# Mutating a nanobody against a DUF5348 domain-containing protein

Target, a DUF5348 domain-containing protein from Clostridia: MKKGMLIYDSSTNRFDVLYEEGNSYGGLHCGTAMEALINDEWIPTRIEYGNDWYLVGVQKESLPGLQVRI

Starting nanobody, numbered sequentially along the chain: EVQLLESGGGEVQPGGSLRLSCAASGFTVSVPAMSWYRQAPGKQREWVSTISRRGRIMYAESVKGRFTISRDNAKNTLYLQMSSLRAEDTAVYYCAKIGLSGTADDPDDYDYWGQGTLVTVKP

Here is the predicted structure of the unmutated complex.
């Protein structure tokens, strides 16, 4: 797994992962599994779409900038 | 020893401008990805902007068009130019070196945060 940061692309209404070099994962889809850094712990999760994009079992007010690894 | 020192915060009227600086030591500011985050009282820390190693720039939707991230390699300093400031921009602003690559065993994968600088937008 490679560490990156969640970013939002408003032109596609899709999250992606920004890596340090500046490249991206390539757009996240419903059901894509990853780990998210929550309270200094890596938590297994997946991204889904309900009323908006969310990570299952993660209670964040804002997803952009959240550190993830996938 | 990595250190980050933010400055340039203060009080400003709505519609005003401020430029935040983050002086870096212990690493070269252009090598890692560098970010700004902010935290308003009683709220979770919120991402503002990132500049990647190769210069790709991203902004939170709430600040797009009003804030500009940049860095000056000669001064080893990261900047956030803020304009058209609003009351909801009031927060402590943090500079961060975010480890976005490598493994947990790589020392360059550690995150470093500054102490923050307060921005207050008053009517």
């Amino acid at each position: 797994m490679k560490k990156g940061m969640l970013i939002y692309d408003s032109s596609t209404n899709r999250f992606d992962v920004l890596y340090e070099e500046g490249n991206s994962y390539g757009g996240l889809h419903c059901g894509t599994a990853m780990e998210a850094l929550i309270n200094d712990e890596w938590i297994p999760t997946r991204i889904e779409y309900g009323n908006d994009w969310y990570l299952v079992g993660v209670q964040k007010e804002s997803l952009p900038g959240l550190q993830v690894r996938i | 020893e990595v250190q980050l020192l933010e400055s340039g915060g203060g009080e400003v009227q709505p519609g005003g401008s401020l430029r935040l600086s983050c002086a870096a030591s212990g690493f070269t500011v252009s090598v890692p990805a560098m970010s700004w985050y902010r935290q308003a009282p009683g709220k979770q820390r919120e991402w503002v902007s990132t500049i990647s190693r190769r210069g790709r720039i991203m902004y939170a939707e709430s600040v797009k068009g009003r804030f500009t991230i940049s860095r000056d390699n000669a001064k080893n300093t990261l900047y956030l130019q803020m304009s058209s400031l609003r009351a909801e921009d009031t927060a402590v602003y943090y500079c961060a070196k975010i480890g976005l690559s490598g493994t947990a065993d790589d020392p360059d994968d550690y995150d470093y945060w500054g102490q923050g600088t307060l921005v207050t937008v008053k009517p």

Every structure here is modeled, and every effect on binding is a prediction rather than a measurement.

## T50D and G99D

Mutating the nanobody with T50D and G99D gives a large predicted loss. Thr50 in CDR2 originally rests against target Met5, and the backbone of Gly99 in CDR3 hydrogen-bonds to target Lys3. The variant has no reliable bound model. A charge beside the nonpolar methionine may be costly, but either mutation could be responsible.

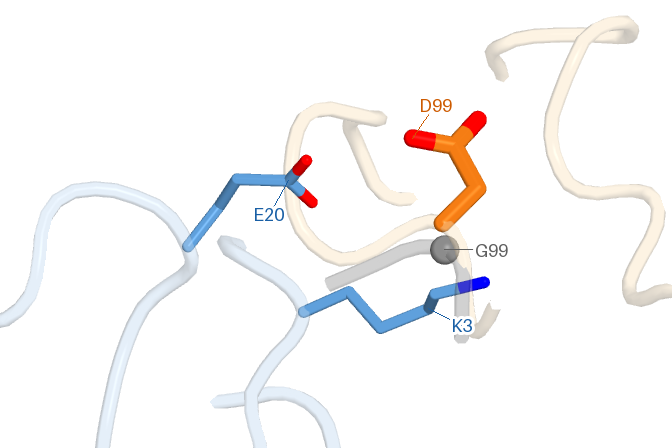
G99D near target Lys3 and Glu20, with the old residue in gray, the new one in orange and target residues in blue. In every panel, a dashed line is a polar contact in that particular model; the discussion ignores those that don't recur across predictions.

## A33Y and S35K

With A33Y and S35K in CDR1, predicted binding is much weaker than for the starting design. Nanobody Ala33 sits against target Glu20, while Ser35 only grazes target Met5. The variant cannot be placed with confidence, possibly because these small residues leave too little room for a ring or a long, charged chain.

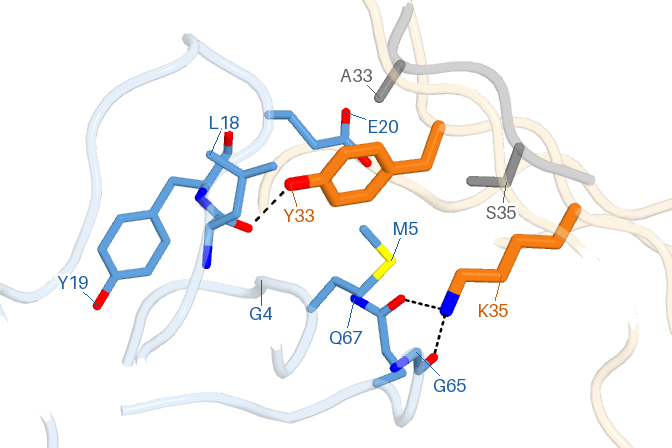
A33Y and S35K near target Met5, Leu18, Tyr19, Glu20 and Gln67.

## P32A and R53K

P32A and R53K together bring a predicted gain and are carried forward in the best design so far. CDR1 position 32 only brushes target Glu20 before and after. In CDR2, Lys53 keeps the arginine's backbone hydrogen bond to target Glu20, its packing against Glu20 and Glu21, and its salt bridge to Glu21, but drops the salt bridge to Glu20. A positive charge suits this acidic loop, though the contacts do not explain the improvement.

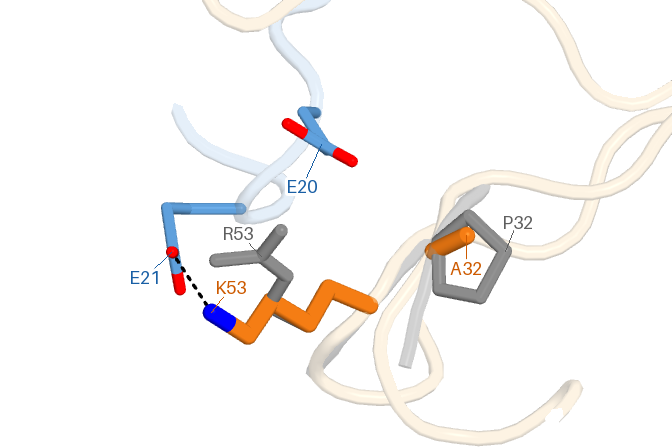
R53K and P32A beside target Glu20 and Glu21.

## S52F and I98M

The pair S52F and I98M is predicted to be very harmful relative to the best design so far. Ser52 in CDR2 lightly touches the target loop from Tyr19 to Gly22, and Ile98 in CDR3 leans on target Gln67. No dependable complex emerges for the variant, and this pair alone cannot show which mutation is at fault.

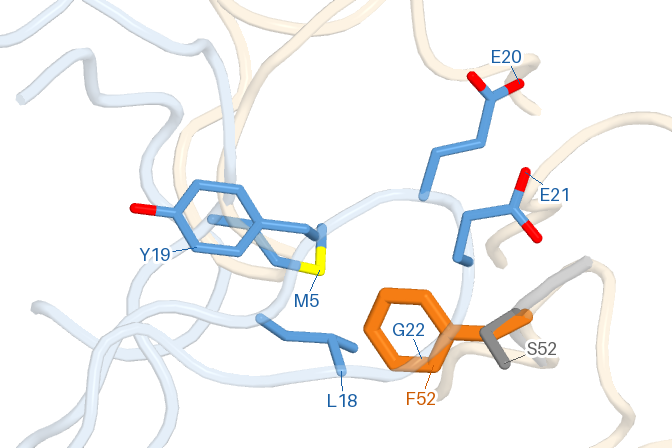
S52F laid onto the earlier design's pose, near target Met5 and Leu18 through Gly22.

## G102S and D109M

G102S and D109M, both in CDR3, leave predicted binding about the same and are not kept. Met109 loses the aspartate's salt bridge to target Lys3 but retains the backbone hydrogen bond, while Ser102 adds a hydrogen bond to that lysine's backbone. Nanobody Lys53 switches its salt bridge from target Glu21 to Glu20, which also has the like charge of nanobody Asp108 nearby. These changes may roughly cancel.

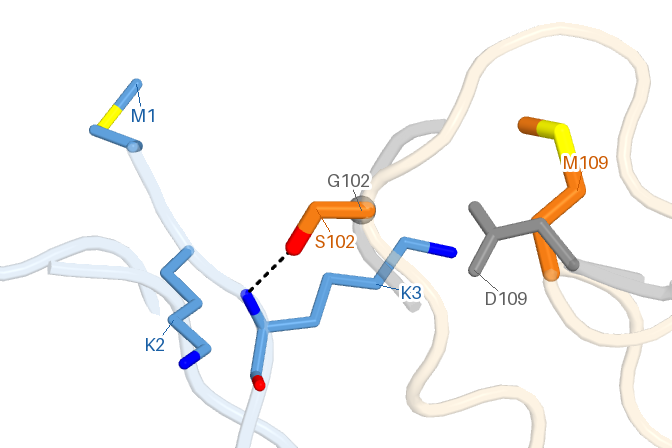
D109M and G102S beside target Met1, Lys2 and Lys3.

## R56Q and I98Y

Combining R56Q with I98Y makes predicted binding much weaker. Arg56 in CDR2 lies against target Leu18 and Gly22 and hydrogen-bonds to Ser24 and the Gly22 backbone. The shorter glutamine keeps only the Gly22 packing. Nanobody Tyr98 reaches target Met5 as well as Gln67, but the salt bridges from nanobody Arg54 to target Glu21 and from nanobody Asp109 to target Lys3 disappear. The extra packing seems a poor trade for the lost polar contacts.

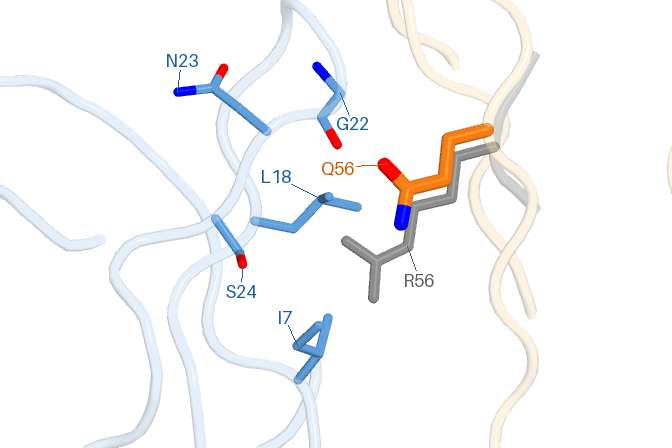
R56Q near target Leu18, Gly22 and Ser24.

## L100Q and D109A

L100Q and D109A produce a large predicted loss. In CDR3, Leu100 normally nestles against target Gly4 and Glu20, and Asp109 pairs with target Lys3. The variant's binding mode is uncertain. Since an earlier variant tolerates losing the charge at 109, suspicion leans toward the polar replacement for leucine, although that mutation is not isolated.

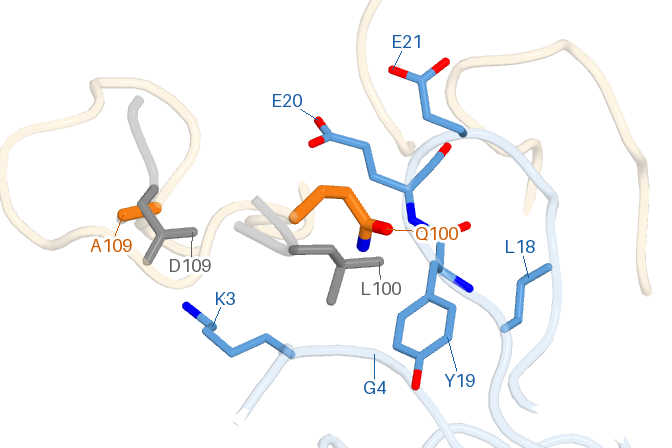
L100Q and D109A laid onto the earlier design's pose, near target Lys3, Gly4 and Glu20.

## R56K and G102L

With R56K and G102L, predicted binding is weaker. Nanobody Lys56 preserves the charge and the packing against target Leu18 and Gly22, but not the hydrogen bonds to Gly22 and Ser24. Nanobody Leu102 gains contact with target Lys2. This suggests that arginine's broad, hydrogen-bonding tip offers more here than charge alone, though the leucine may share the blame.

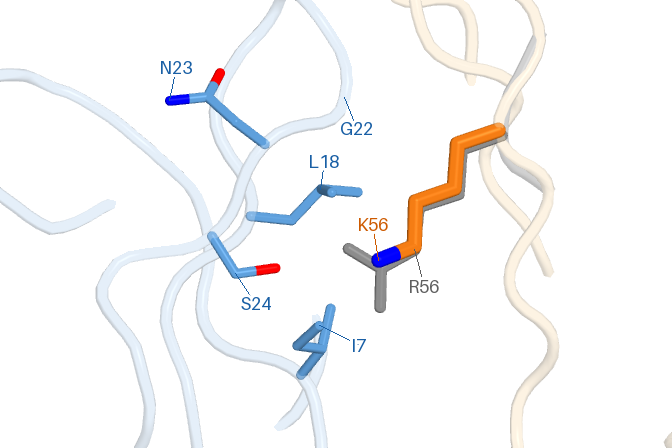
R56K near target Leu18, Gly22 and Ser24.

## R56W and D109Y

Introducing R56W and D109Y is predicted to be very harmful. Bulky aromatics replace the nanobody arginine that bonds to target Gly22 and Ser24 and the aspartate that pairs with target Lys3. They may fit these polar sites badly, but the modeled complex is too uncertain to show how.

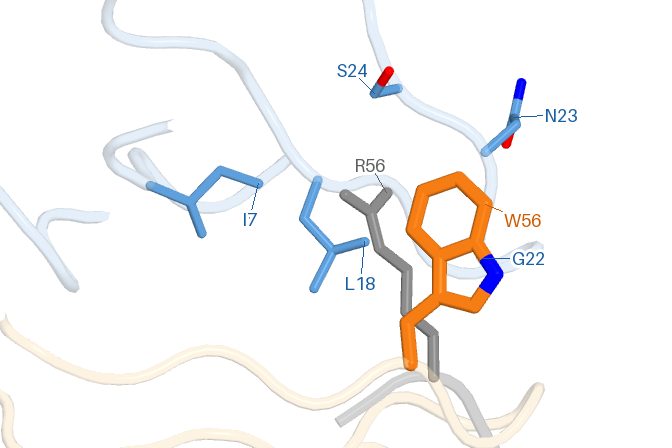
R56W near target Ile7, Leu18, Gly22 and Ser24.

## V31S and G99S

V31S and G99S deliver a large predicted gain, and both join the best design so far. CDR1 position 31 still only skims target Glu20. Where nanobody Gly99 bonds to target Lys3 through its backbone, Ser99 uses its side chain, and its backbone bonds to target Gln67. Neighboring Leu100 also gains contact with target Met5.

The hydrogen bonds from nanobody Arg56 to target Ser24 and from the nanobody Asp109 backbone to target Lys3 are lost. Even so, a small polar residue linking these target strands is the likelier source of the gain, although V31S may contribute.

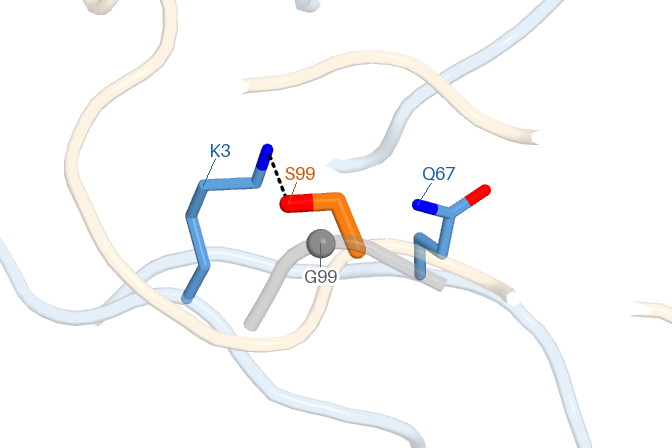
G99S with target Lys3 and Gln67.

## S52F

On its own, S52F makes predicted binding stronger, and it is carried forward. Nanobody Ser52 at this stage hydrogen-bonds to the backbone of target Glu21. Phenylalanine exchanges that bond for packing across target Leu18, Tyr19, Glu20 and Gly22. Nanobody Trp47 and Met58 gain contact with target Ile7 and Leu18, respectively, while nanobody Arg54 loses a backbone hydrogen bond to target Glu21.

The ring probably helps by covering surface that serine cannot reach. This points toward I98M as the problem in the earlier pairing, though the rest of the nanobody has also changed since then.

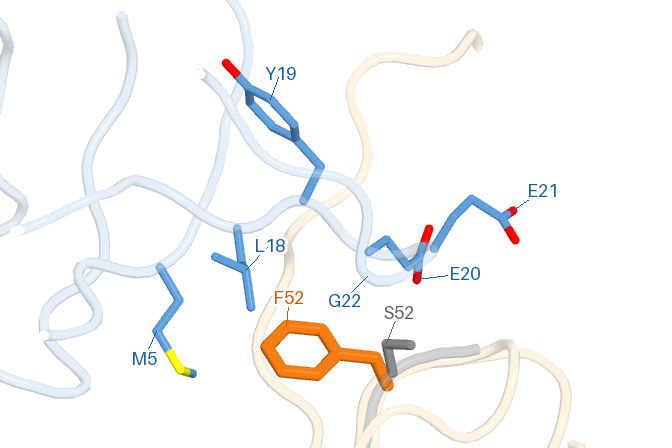
S52F near target Met5 and Leu18 through Gly22.

## L100F

The single mutation L100F gives a predicted loss. Nanobody Phe100 keeps the leucine's contacts with target Gly4, Met5 and Glu20 and adds Lys3 and Tyr19. However, nanobody Ser99 loses its backbone hydrogen bond to target Gln67. The larger ring may nudge CDR3 out of position, so touching more of the target need not mean fitting it better.

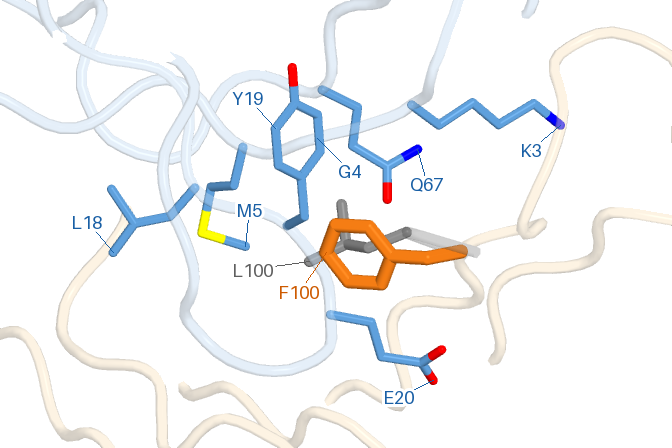
L100F among target Lys3, Gly4, Met5, Tyr19, Glu20 and Gln67.

## S99E and L100R

After S99E and L100R, predicted binding is far weaker. The mutations remove the nanobody serine that bonds to target Lys3 and Gln67 and the leucine that covers target Gly4, Met5 and Glu20. The new charges look complementary to target Lys3 and Glu20, yet no convincing complex forms. Long, charged side chains may be hard to accommodate so close to the target.

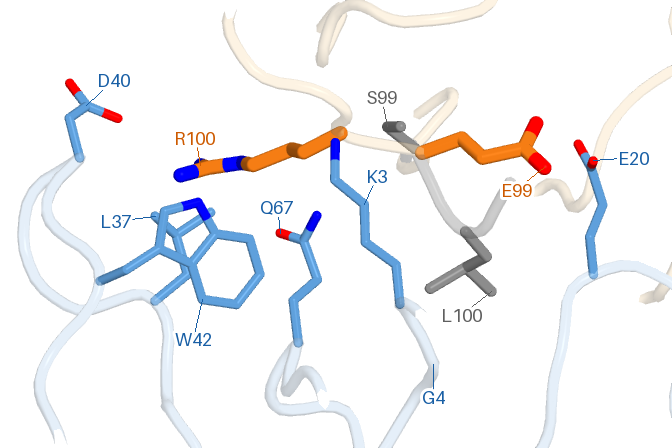
L100R and S99E laid onto the earlier design's pose, near target Lys3, Gly4, Glu20 and Gln67.

## R54K and I98M

R54K with I98M is predicted to be very harmful. Nanobody Arg54 forms a salt bridge with target Glu21, and nanobody Ile98 contacts target Gln67. The new side chains cannot be located reliably. Every variant that replaces Ile98 fares badly, hinting that its branched shape matters, but each also carries another mutation.

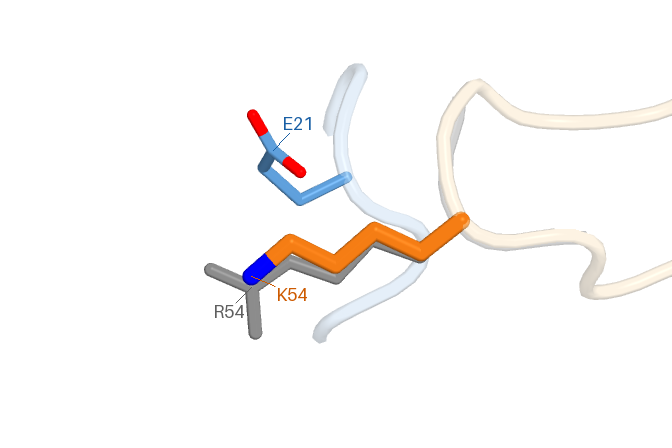
R54K laid onto the earlier design's pose, beside target Glu21.

## F52Y and D109N

F52Y and D109N lead to a large predicted loss. Nanobody Tyr52 touches the same target residues as phenylalanine, while the neutral Asn109 gives up the salt bridge to target Lys3. Nanobody Ser101 gains a backbone hydrogen bond to target Glu20, but Trp47 and Thr50 lose their packing against target Ile7 and Met5, and Ser99 loses its bond to target Gln67. Either the added hydroxyl or the missing charge could be shifting the wider interface.

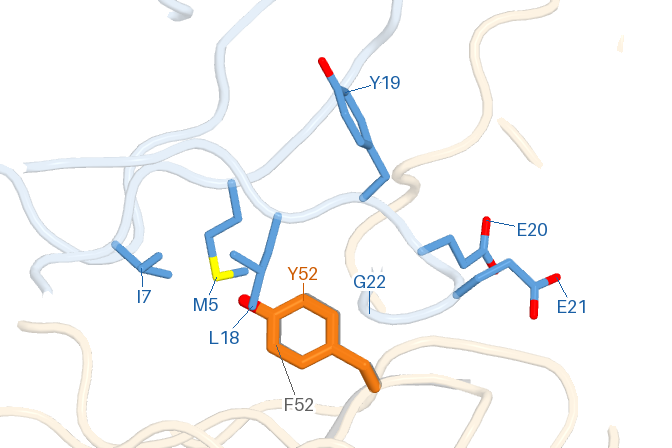
F52Y near target Met5, Ile7 and Leu18 through Gly22.

## F52L and R54E

With F52L and R54E in CDR2, predicted binding is much weaker. Leu52 reaches only target Leu18, and Glu54 loses the arginine's packing and salt bridge with target Glu21. Between them, Lys53 gains a salt bridge to target Glu20 but loses its backbone bond there and its packing against Glu21. Reduced coverage and charge repulsion plausibly loosen the hold on this acidic loop.

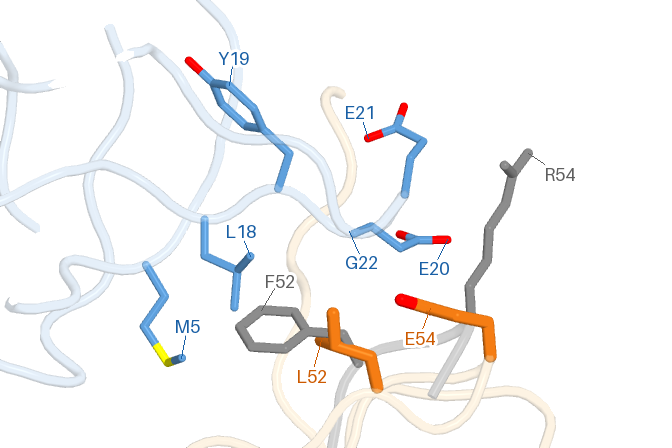
F52L and R54E near target Leu18 through Gly22.

## M58F and A104P

Together, M58F and A104P are predicted to be harmful. In CDR2, Phe58 contacts target Ile7 and Leu18 just as methionine does, but nearby Arg56 loses its packing against target Leu18. CDR3 position 104 goes from no steady contact to a glancing one with target Arg69. The rigid ring may crowd the nanobody arginine, or proline may constrain CDR3, and the contacts cannot settle which.

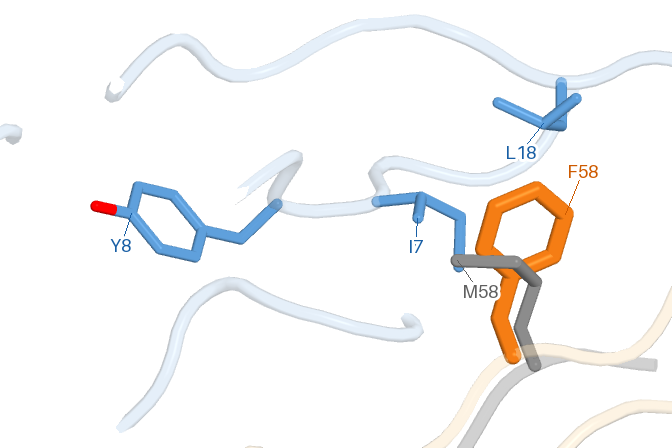
M58F beside target Ile7, Tyr8 and Leu18.

## The resulting design

The best design overall carries V31S, P32A, S52F, R53K and G99S. Its predicted binding is much stronger than that of the starting nanobody, and its interface is modeled with confidence.

Final sequence: EVQLLESGGGEVQPGGSLRLSCAASGFTVSSAAMSWYRQAPGKQREWVSTIFKRGRIMYAESVKGRFTISRDNAKNTLYLQMSSLRAEDTAVYYCAKISLSGTADDPDDYDYWGQGTLVTVKP

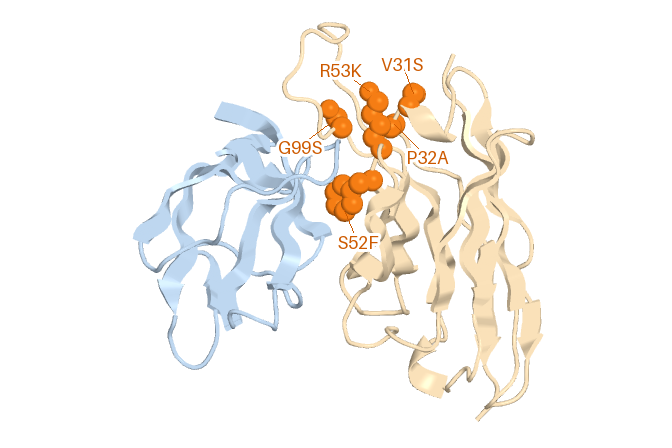
The whole final complex, with the target in pale blue, the nanobody in pale orange and the side chains that differ from the start as orange spheres.

## What this target wants from a binder

Along the target stretch from Leu18 to Gly22, the predictions favor a CDR2 that combines nonpolar coverage with positive charge. Nanobody Phe52 lies across the stretch, Lys53 and Arg54 pair with target Glu21, and Arg56 hydrogen-bonds to the backbone of target Gly22. The flexible nanobody Met58 covers target Ile7 and Leu18.

On the target strands, the predictions favor a closely fitting CDR3: branched Ile98 against target Gln67, small polar Ser99 bonding to target Lys3 and Gln67, and aliphatic Leu100 over target Gly4 and Met5. Nanobody Asp109 pairs with target Lys3, although one variant loses that salt bridge without predicted harm. Framework Trp47 and Thr50 cover target Met5, while nanobody Tyr37, Gln44 and Asp111 supply further hydrogen bonds whose importance is untested.

The predictions disfavor phenylalanine at nanobody position 100. With less certainty, because the evidence comes from paired mutations, they also argue against acidic residues at 50, 54 and 99, bulky ones at 33 and 35, polar ones at 100, and replacements for Phe52, Arg56, Met58 or Ile98. Added bulk appears useful where it covers open target surface while leaving most neighboring contacts intact.